Researcher: The target is a PBP domain-containing protein from Halomonadaceae, possibly just one domain of it: MLFCIHAYAENSTSPHDLVLIANPDSRTPMSISRETARAIFAMRQRSLDDSGAAIEVFVLPDASPVHSRFAKQVLGIYPSQLRLAWDRGVYSGTGQAPNQVTNQAQMLDRIANTTNGVGYVEREWVDERVRAIPLR

The starting binder is a nanobody: QVQLVETGGGLVQAGGSLRLSCAASGNIFRDYVMGWFRQAPGKQRELVAAIGLAGHGRYADSVKGRFTISRDNTKGSVYLQMNSLKPEDTAVYYCAARDVYRGPREYGYWGRGTQVTVSS

The two are predicted to dock like this:
């Protein structure tokens, strides 16, 4: 087994594994921790760099099986916990809900057209318009 | 390390067809977006077609409807079927691979290219 800069790249992977994706022109780091990903998607962390530019978070609908798998397998929380965090931020005036897309094709399109966009897809959906972000 | 080798270039009359092939070493296609680029003399290299992990092709406007990209993950090959060729398609065509964790400008592996010449 060969280790490389992308420790994820040469190990076995499933086309259905969830991956974080970002606009390739974004200042999103080459990798982020699971804790950081959780903070971003719970809308608790709004920026990743000194510029202060806001991260634009995109999610699939609450009912989406892909969303449920992302929350559970990638973030380590239930989808209801994400919804609760978003609702609390909106209610208190301290945050926003993320932008919702309808499906994985729209996720790619919105990320490709939003400079600081961050979202997720099943690995097989990744194409030339986006960059995957490994968790470390 | 990944190596890419293009074949199938040549001289063809306008309106004709060619099929380019790109053979890749290793199990590259599970982790890489593949692309075909071309560079005509005096011009900048441009993306012609790209194919994601699911096998869906995307194309430059100048070749939509005429070119088709495909991949065969079991053979480790990528193809570019070029139909209705025009003299302006004359260029060196390069196969390239981009790790999904890199941006679109960061294709890390390139073939040496194959010449396509379309005569009028």
């Amino acid at each position: 087994m060969l280790f490389c800069i992308h420790a994820y790249a040469e190990n076995s992977t499933s086309p259905h594994d969830l991956v974080l994706i970002a606009n390739p022109d974004s200042r999103t780091p080459m990798s982020i921790s699971r804790e950081t990903a959780r903070a971003i998607f719970a809308m608790r962390q709004r920026s990743l760099d000194d510029s202060g530019a806001a991260i634009e978070v995109f999610v699939l609908p609450d009912a989406s099986p892909v969303h449920s798998r992302f929350a559970k397998q990638v973030l380590g929380i239930y989808p209801s916990q994400l919804r609760l965090a978003w609702d609390r931020g909106v209610y208190s005036g301290t945050g926003q809900a993320p932008n919702q897309v309808t499906n994985q094709a729209q996720m790619l399109d919105r990320i490709a057209n939003t400079t600081n966009g961050v979202g997720y897809v099943e690995r097989e959906w990744v194409d030339e318009r986006v960059r995957a972000i490994p968790l470390r | 390390q990944v190596q890419l080798v293009e074949t199938g270039g040549g001289l063809v009359q306008a309106g004709g067809s060619l099929r380019l092939s790109c053979a890749a070493s290793g199990n590259i296609f599970r982790d890489y977006v593949m692309g075909w680029f071309r560079q005509a003399p005096g011009k900048q290299r441009e993306l012609v077609a790209a194919i994601g992990l699911a096998g869906h092709g995307r194309y430059a406007d100048s070749v939509k409807g005429r070119f088709t990209i495909s991949r065969d993950n079991t053979k480790g090959s990528v193809y570019l079927q070029m139909n209705s060729l025009k003299p302006e398609d004359t260029a060196v065509y390069y196969c390239a691979a981009r790790d999904v964790y890199r941006g679109p400008r960061e294709y890390g592996y390139w073939g040496r290219g194959t010449q396509v010449t379309v005569s009028s």

Where does it sit?

Modeller: Mainly on the target's stretch from Arg123 to Pro134, a short helix followed by a loop, mixing charged and nonpolar side chains. All three of the binder's CDR loops take part. Every structure and outcome here is a model's prediction, with nothing measured in an assay. Numbering is sequential along each chain, with no antibody scheme. Substitutions are always in the binder, and each mutant is compared with the baseline, the best design so far.

Researcher: What happens with p.Ala50Thr in CDR2 and p.Gly103Pro in CDR3?

Modeller: The pair is predicted to be neutral, so the baseline stays. Threonine rests against the target's Glu128 as alanine does, and binder position 103 only grazes the target either way.

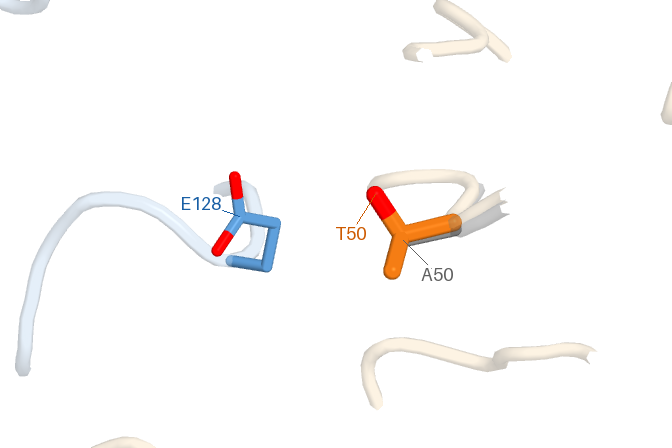
The site of p.Ala50Thr with target Glu128, showing the old side chain in gray, the new one in orange and the target in blue. Only one of the repeated predictions is pictured each time, with dashes for its possible hydrogen bonds; the description keeps to bonds found in a majority of the models.

Researcher: And p.Ala50Gly with p.Arg98Tyr and p.Pro104Ser in CDR3?

Modeller: The calculation disfavors this mutant. Binder Gly50 loses touch with target Glu128. Tyr98 lies against that glutamate and keeps arginine's hydrogen bond to the target's Val130 backbone, but not the one to the Glu128 backbone. Losing a positive charge beside an acidic residue may matter, though no substitution is isolated.

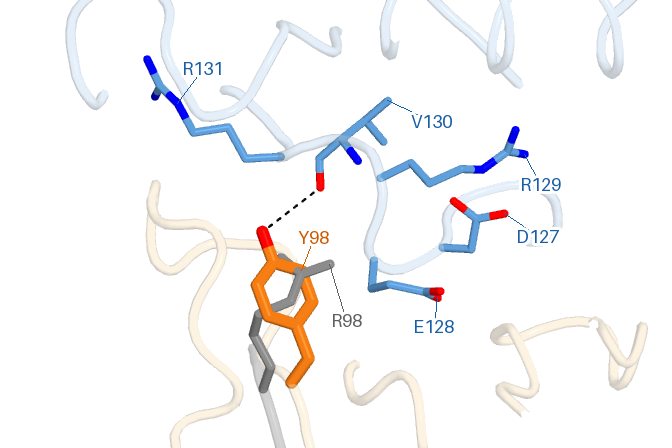
A close-up of p.Arg98Tyr with target Asp127 through Arg131.

Researcher: What about p.Val100Ile, p.Arg102Ser and p.Gly103Arg, all in CDR3?

Modeller: Together they are predicted to be beneficial, and they enter the baseline. Binder Ile100 keeps valine's contact with target Val126 and its backbone hydrogen bond with Ala132, and now also presses against that alanine. Positions 102 and 103 remain peripheral. Better filling of a nonpolar patch is plausible, but the credit belongs to the trio.

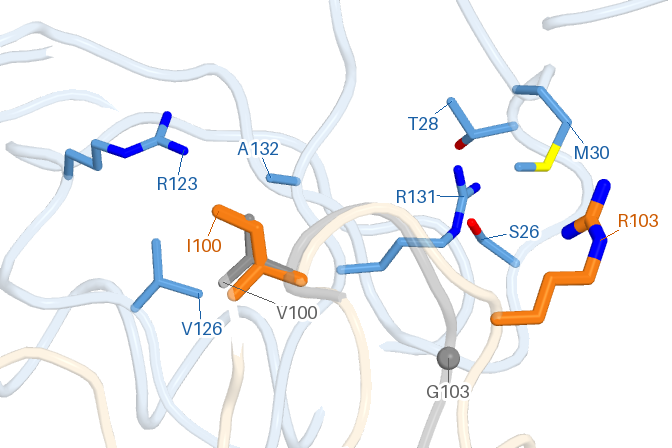
The substitutions p.Val100Ile and p.Gly103Arg with target Met30, Val126, Arg131 and Ala132.

Researcher: How does p.Asp31Leu in CDR1 fare?

Modeller: It is predicted to be deleterious. The binder's aspartate forms a salt bridge with target Arg123, whereas leucine hardly reaches it. In this baseline, nothing seems to compensate for the lost charge pair.

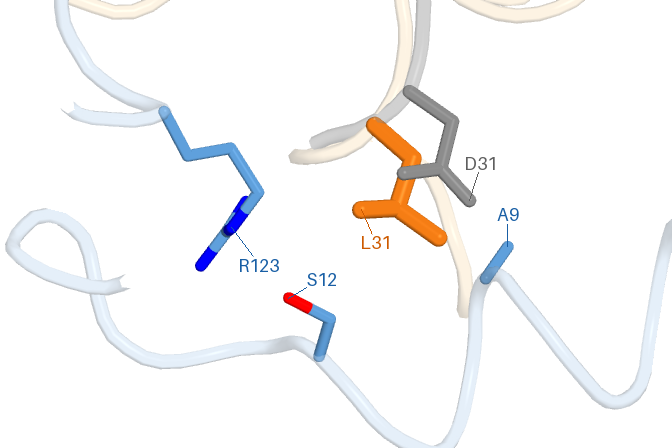
Binder p.Asp31Leu with target Ala9, Ser12 and Arg123.

Researcher: Suppose p.Val33Tyr in CDR1 is combined with p.Leu53Phe in CDR2?

Modeller: That is strongly disfavored. In the baseline, binder Val33 lies against target Asp127 and Glu128, and Leu53 against Arg123, Glu124 and Val126. The mutant cannot be placed reliably, so its contacts are unknown. The aromatic rings may be too bulky, but either could be responsible.

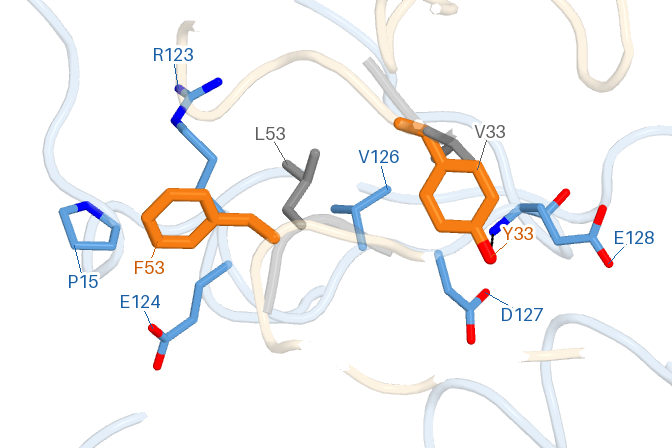
The substitutions p.Val33Tyr and p.Leu53Phe with target Arg123, Glu124 and Val126 through Glu128.

Researcher: And p.Leu53Ser with p.Arg58Ile, both in CDR2?

Modeller: The calculation favors the pair, which joins the baseline. Binder Ser53 trades leucine's contacts for a hydrogen bond to the target's Glu124 backbone. Ile58 gives up arginine's salt bridge with target Glu128, but still touches Arg129 without bringing a like charge near it. Meanwhile binder Arg98 takes up a salt bridge with Glu128, and Pro104 and the Arg105 backbone engage it too, although Arg105 loses its bridge to target Asp25. Relieved repulsion and this regrouping may both help.

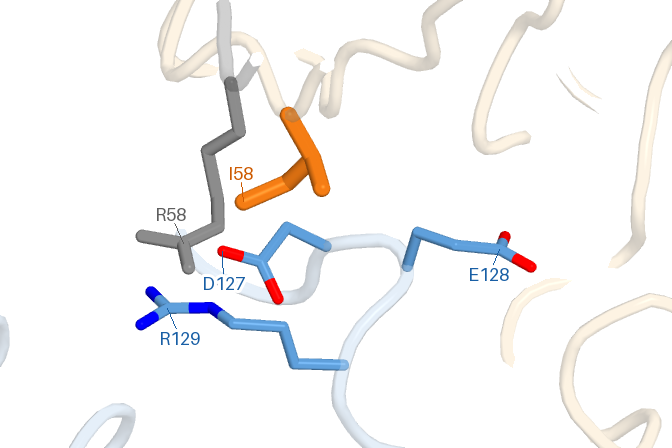
A view of p.Arg58Ile with target Asp127, Glu128 and Arg129.

Researcher: What comes of p.Ile58Leu with p.Tyr107Lys in CDR3?

Modeller: This mutant is predicted to be highly deleterious. Leucine preserves the contact with target Arg129. Binder Tyr107, however, both hydrogen-bonds to target Glu128 and lies against it, while lysine finds no lasting partner despite its complementary charge. Binder Pro104 and Arg105 also release Glu128. That points toward the lost tyrosine without proving it.

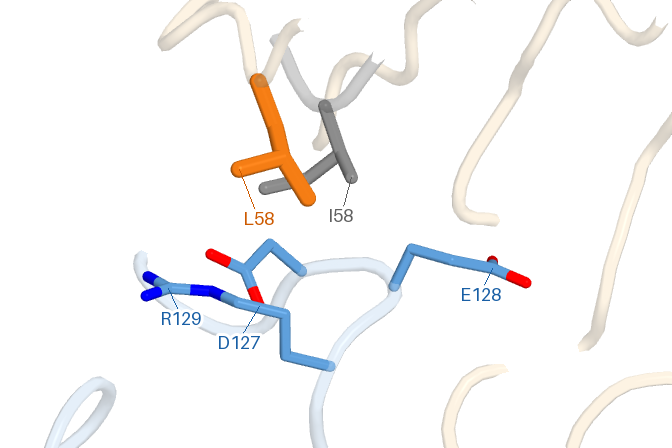
Binder p.Ile58Leu with target Asp127 through Arg129.

Researcher: And p.Tyr101Leu in CDR3, by itself?

Modeller: The calculation strongly disfavors it. The binder's tyrosine hydrogen-bonds to target Arg123 and covers Ala132, Ile133 and Pro134. Leucine retains Ala132 and Pro134 but loses the rest, and contacts gained elsewhere do not make up for it. The position seems to need a broad ring with a polar tip.

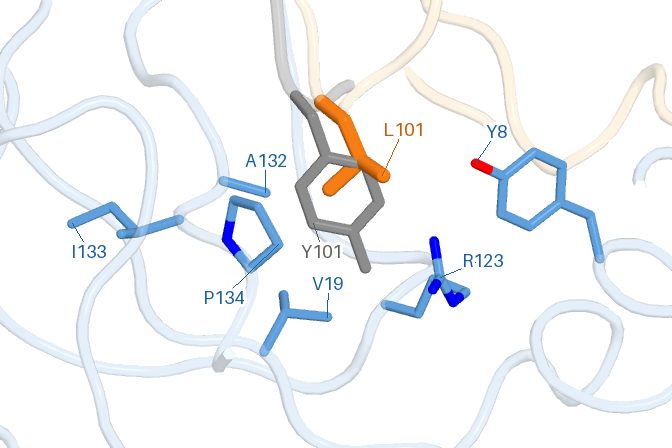
The site of p.Tyr101Leu with target Val19, Arg123 and Ala132 through Pro134.

Researcher: What does p.Gly52Ser do in CDR2?

Modeller: It is predicted to be beneficial and is carried forward. Glycine only brushes target Val126 and Asp127, whereas serine settles against Asp127. A small side chain probably fills a gap there, and may also steady the binder's loop.

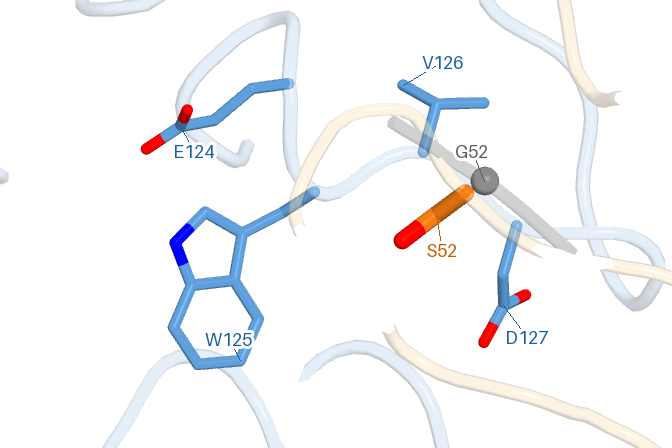
A close-up of p.Gly52Ser with target Glu124 through Asp127.

Researcher: And p.Ala54Gly, in the same loop?

Modeller: The prediction is neutral, leaving the baseline as it is. The backbone hydrogen bond with target Glu124 survives. Binder positions 53 and 54 stop leaning on that residue, but Ser52 gains a hydrogen bond to its backbone, so the methyl group looks dispensable.

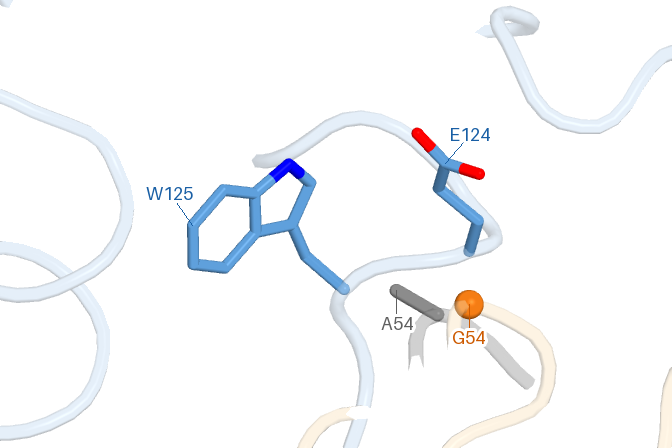
Binder p.Ala54Gly with target Glu124 and Trp125.

Researcher: What if p.Asp31Leu is paired with p.Glu106Asp in CDR3?

Modeller: The calculation neither favors nor disfavors this, so it is not adopted. The salt bridge goes again, but now binder Leu31 lies along target Arg123 and hydrogen-bonds to it through its own backbone, which may compensate. Position 106 stays clear of the target. Both the baseline and the accompanying substitution differ from the earlier leucine mutant, so the cause of the contrast is uncertain.

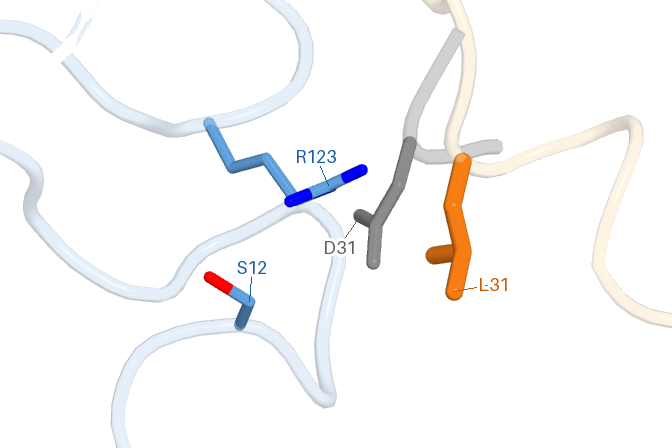
A view of p.Asp31Leu with target Ser12 and Arg123.

Researcher: How about p.Arg105Gly in CDR3?

Modeller: It is predicted to be neutral, and the baseline stands. The binder's hydrogen bond to target Glu128 comes from the backbone here, which glycine supplies equally well.

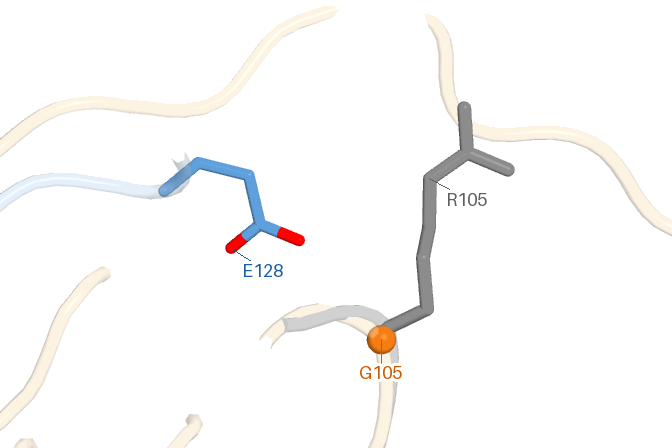
The site of p.Arg105Gly with target Glu128.

Researcher: And p.Arg98His?

Modeller: A strongly deleterious effect is predicted. Binder Arg98 forms a salt bridge with target Glu128 and hydrogen-bonds to the backbone of Asp127 and Val130. Histidine merely touches Glu128. Shorter and mostly uncharged, it presumably cannot reproduce that network, which would also fit the earlier mutant carrying tyrosine here.

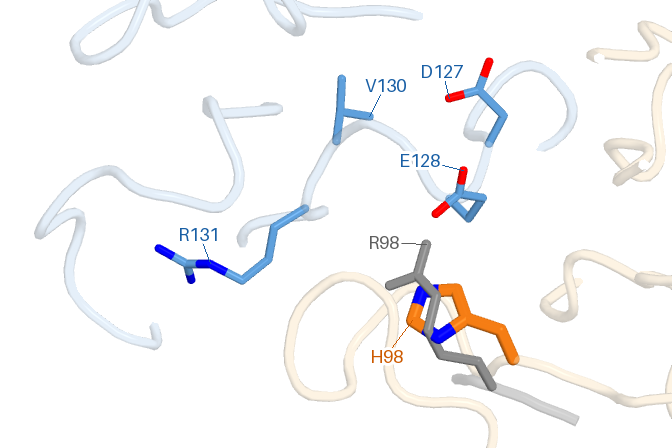
Binder p.Arg98His with target Asp127, Glu128, Val130 and Arg131.

Researcher: What about p.Asp31Ser, p.Ser52Ala and p.Pro104Leu together?

Modeller: They are disfavored by the calculation. Binder Ser31 loses the salt bridge to target Arg123 with nothing in its place, while Ala52 still meets Asp127. Proline at 104 touches target Pro24, Glu128 and Val130, but leucine keeps only Pro24, and the neighboring Arg105 loses its backbone hydrogen bond. The cost cannot be assigned to one substitution.

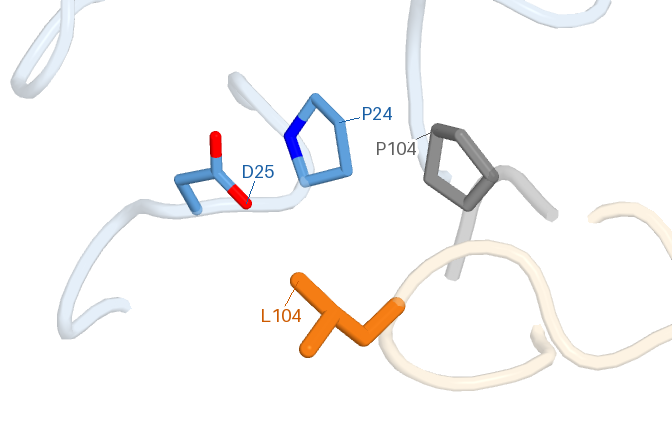
A close-up of p.Pro104Leu with target Pro24 and Asp25, with the old binder laid onto the new pose.

Researcher: And p.His56Leu in CDR2 with p.Arg105Asn?

Modeller: The pair is predicted to be severely deleterious. Binder His56 rests on target Trp125, whereas leucine shifts to Asp127. Asn105 loses the backbone hydrogen bond to target Glu128, and binder Pro104 slips off Val130. Since glycine is tolerated at 105, the missing arginine side chain is an unlikely explanation. The lost ring contact or a displaced CDR3 could be the cause.

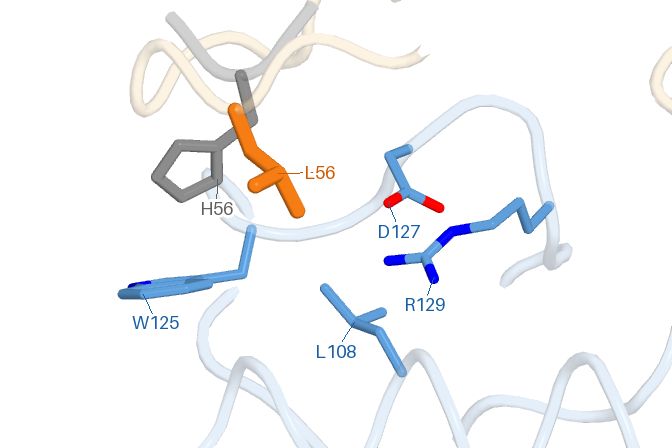
Binder p.His56Leu with target Leu108, Trp125, Asp127 and Arg129.

Researcher: What happens when p.Asp31Leu, p.Ala54Gly and p.Arg105Gly are combined?

Modeller: The result is predicted to be neutral, and the baseline holds. Both glycines keep their backbone hydrogen bonds. Binder Leu31 nestles against target Thr13, Pro15 and Arg123, perhaps offsetting the lost salt bridge.

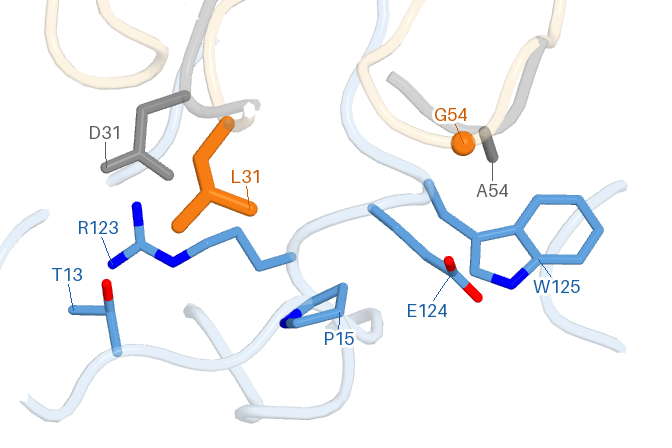
The substitutions p.Asp31Leu and p.Ala54Gly with target Thr13, Pro15 and Arg123 through Trp125.

Researcher: And just p.Ala54Gly with p.Arg105Gly?

Modeller: The calculation shows no preference, so neither is kept. The backbone hydrogen bonds to target Glu124 and Glu128 persist. The previous mutant differs only by Leu31, suggesting that leucine and aspartate serve about equally in this setting.

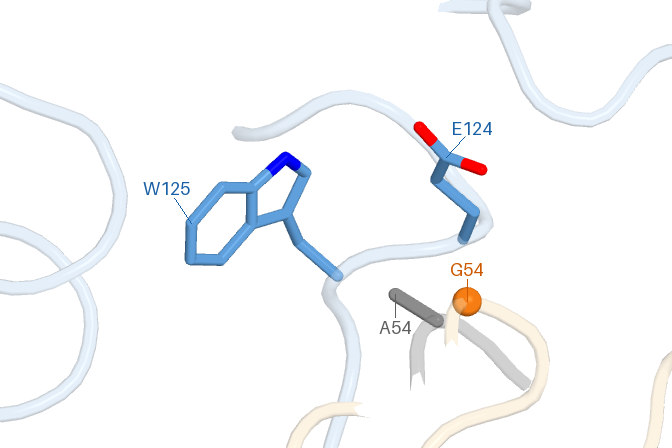
A view of p.Ala54Gly with target Glu124 and Trp125.

Researcher: How do p.Ser52Arg and p.Ser53Thr fare?

Modeller: They are heavily disfavored. Binder Arg52 gains a salt bridge with target Asp127, contacts with Trp125 and Val126, and a hydrogen bond to the Trp125 backbone. Yet Thr53 and Ala54 both leave target Glu124, breaking Ala54's backbone hydrogen bond. Added bulk from either substitution may lever the loop away, outweighing the new contacts.

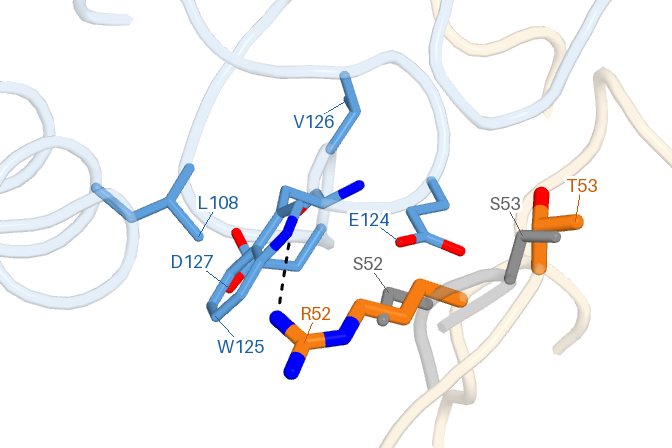
The substitutions p.Ser52Arg and p.Ser53Thr with target Glu124 through Asp127.

Researcher: Which design is best overall?

Modeller: The baseline carrying p.Gly52Ser, p.Leu53Ser, p.Arg58Ile, p.Val100Ile, p.Arg102Ser and p.Gly103Arg. The calculation strongly favors it over the start and models its interface with confidence. Its sequence is: QVQLVETGGGLVQAGGSLRLSCAASGNIFRDYVMGWFRQAPGKQRELVAAISSAGHGIYADSVKGRFTISRDNTKGSVYLQMNSLKPEDTAVYYCAARDIYSRPREYGYWGRGTQVTVSS

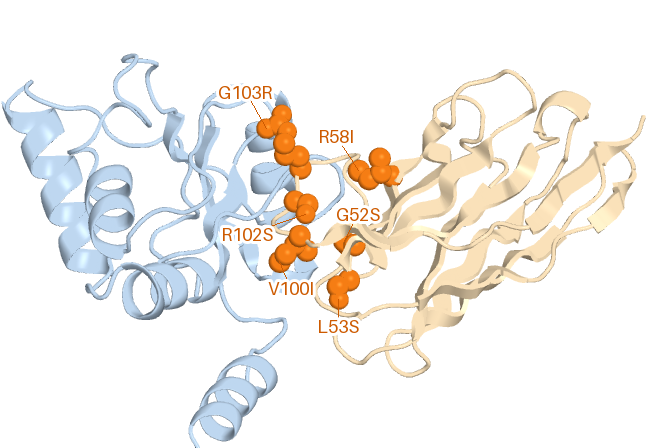
The whole final complex, with the target in pale blue, the binder in pale orange and side chains that differ from the start as orange spheres.

Researcher: So what does this target want from a binder?

Modeller: In CDR3, the predictions most clearly favor arginine at 98, gripping target Glu128 and the nearby backbone, and tyrosine at 101, spanning target Arg123 and Ala132 through Pro134. With less certainty, since these change only alongside others, they favor isoleucine at 100 on the nonpolar patch, and Pro104 and Tyr107 around target Glu128.

In CDR2, they favor serine at 52 and, on evidence from combined substitutions, a small residue at 53, histidine at 56 against target Trp125, and an uncharged residue at 58 beside target Arg129. Binder positions 54 and 105 contribute backbone hydrogen bonds and tolerate glycine. At 31, aspartate suits target Arg123, while leucine keeps level only where it makes contacts of its own.

The predictions disfavor shortening the side chains at 98 or 101, and adding bulk at 53 together with 33 or 52. A new salt bridge is no reason to expect improvement if CDR2 loses its backbone hold on target Glu124.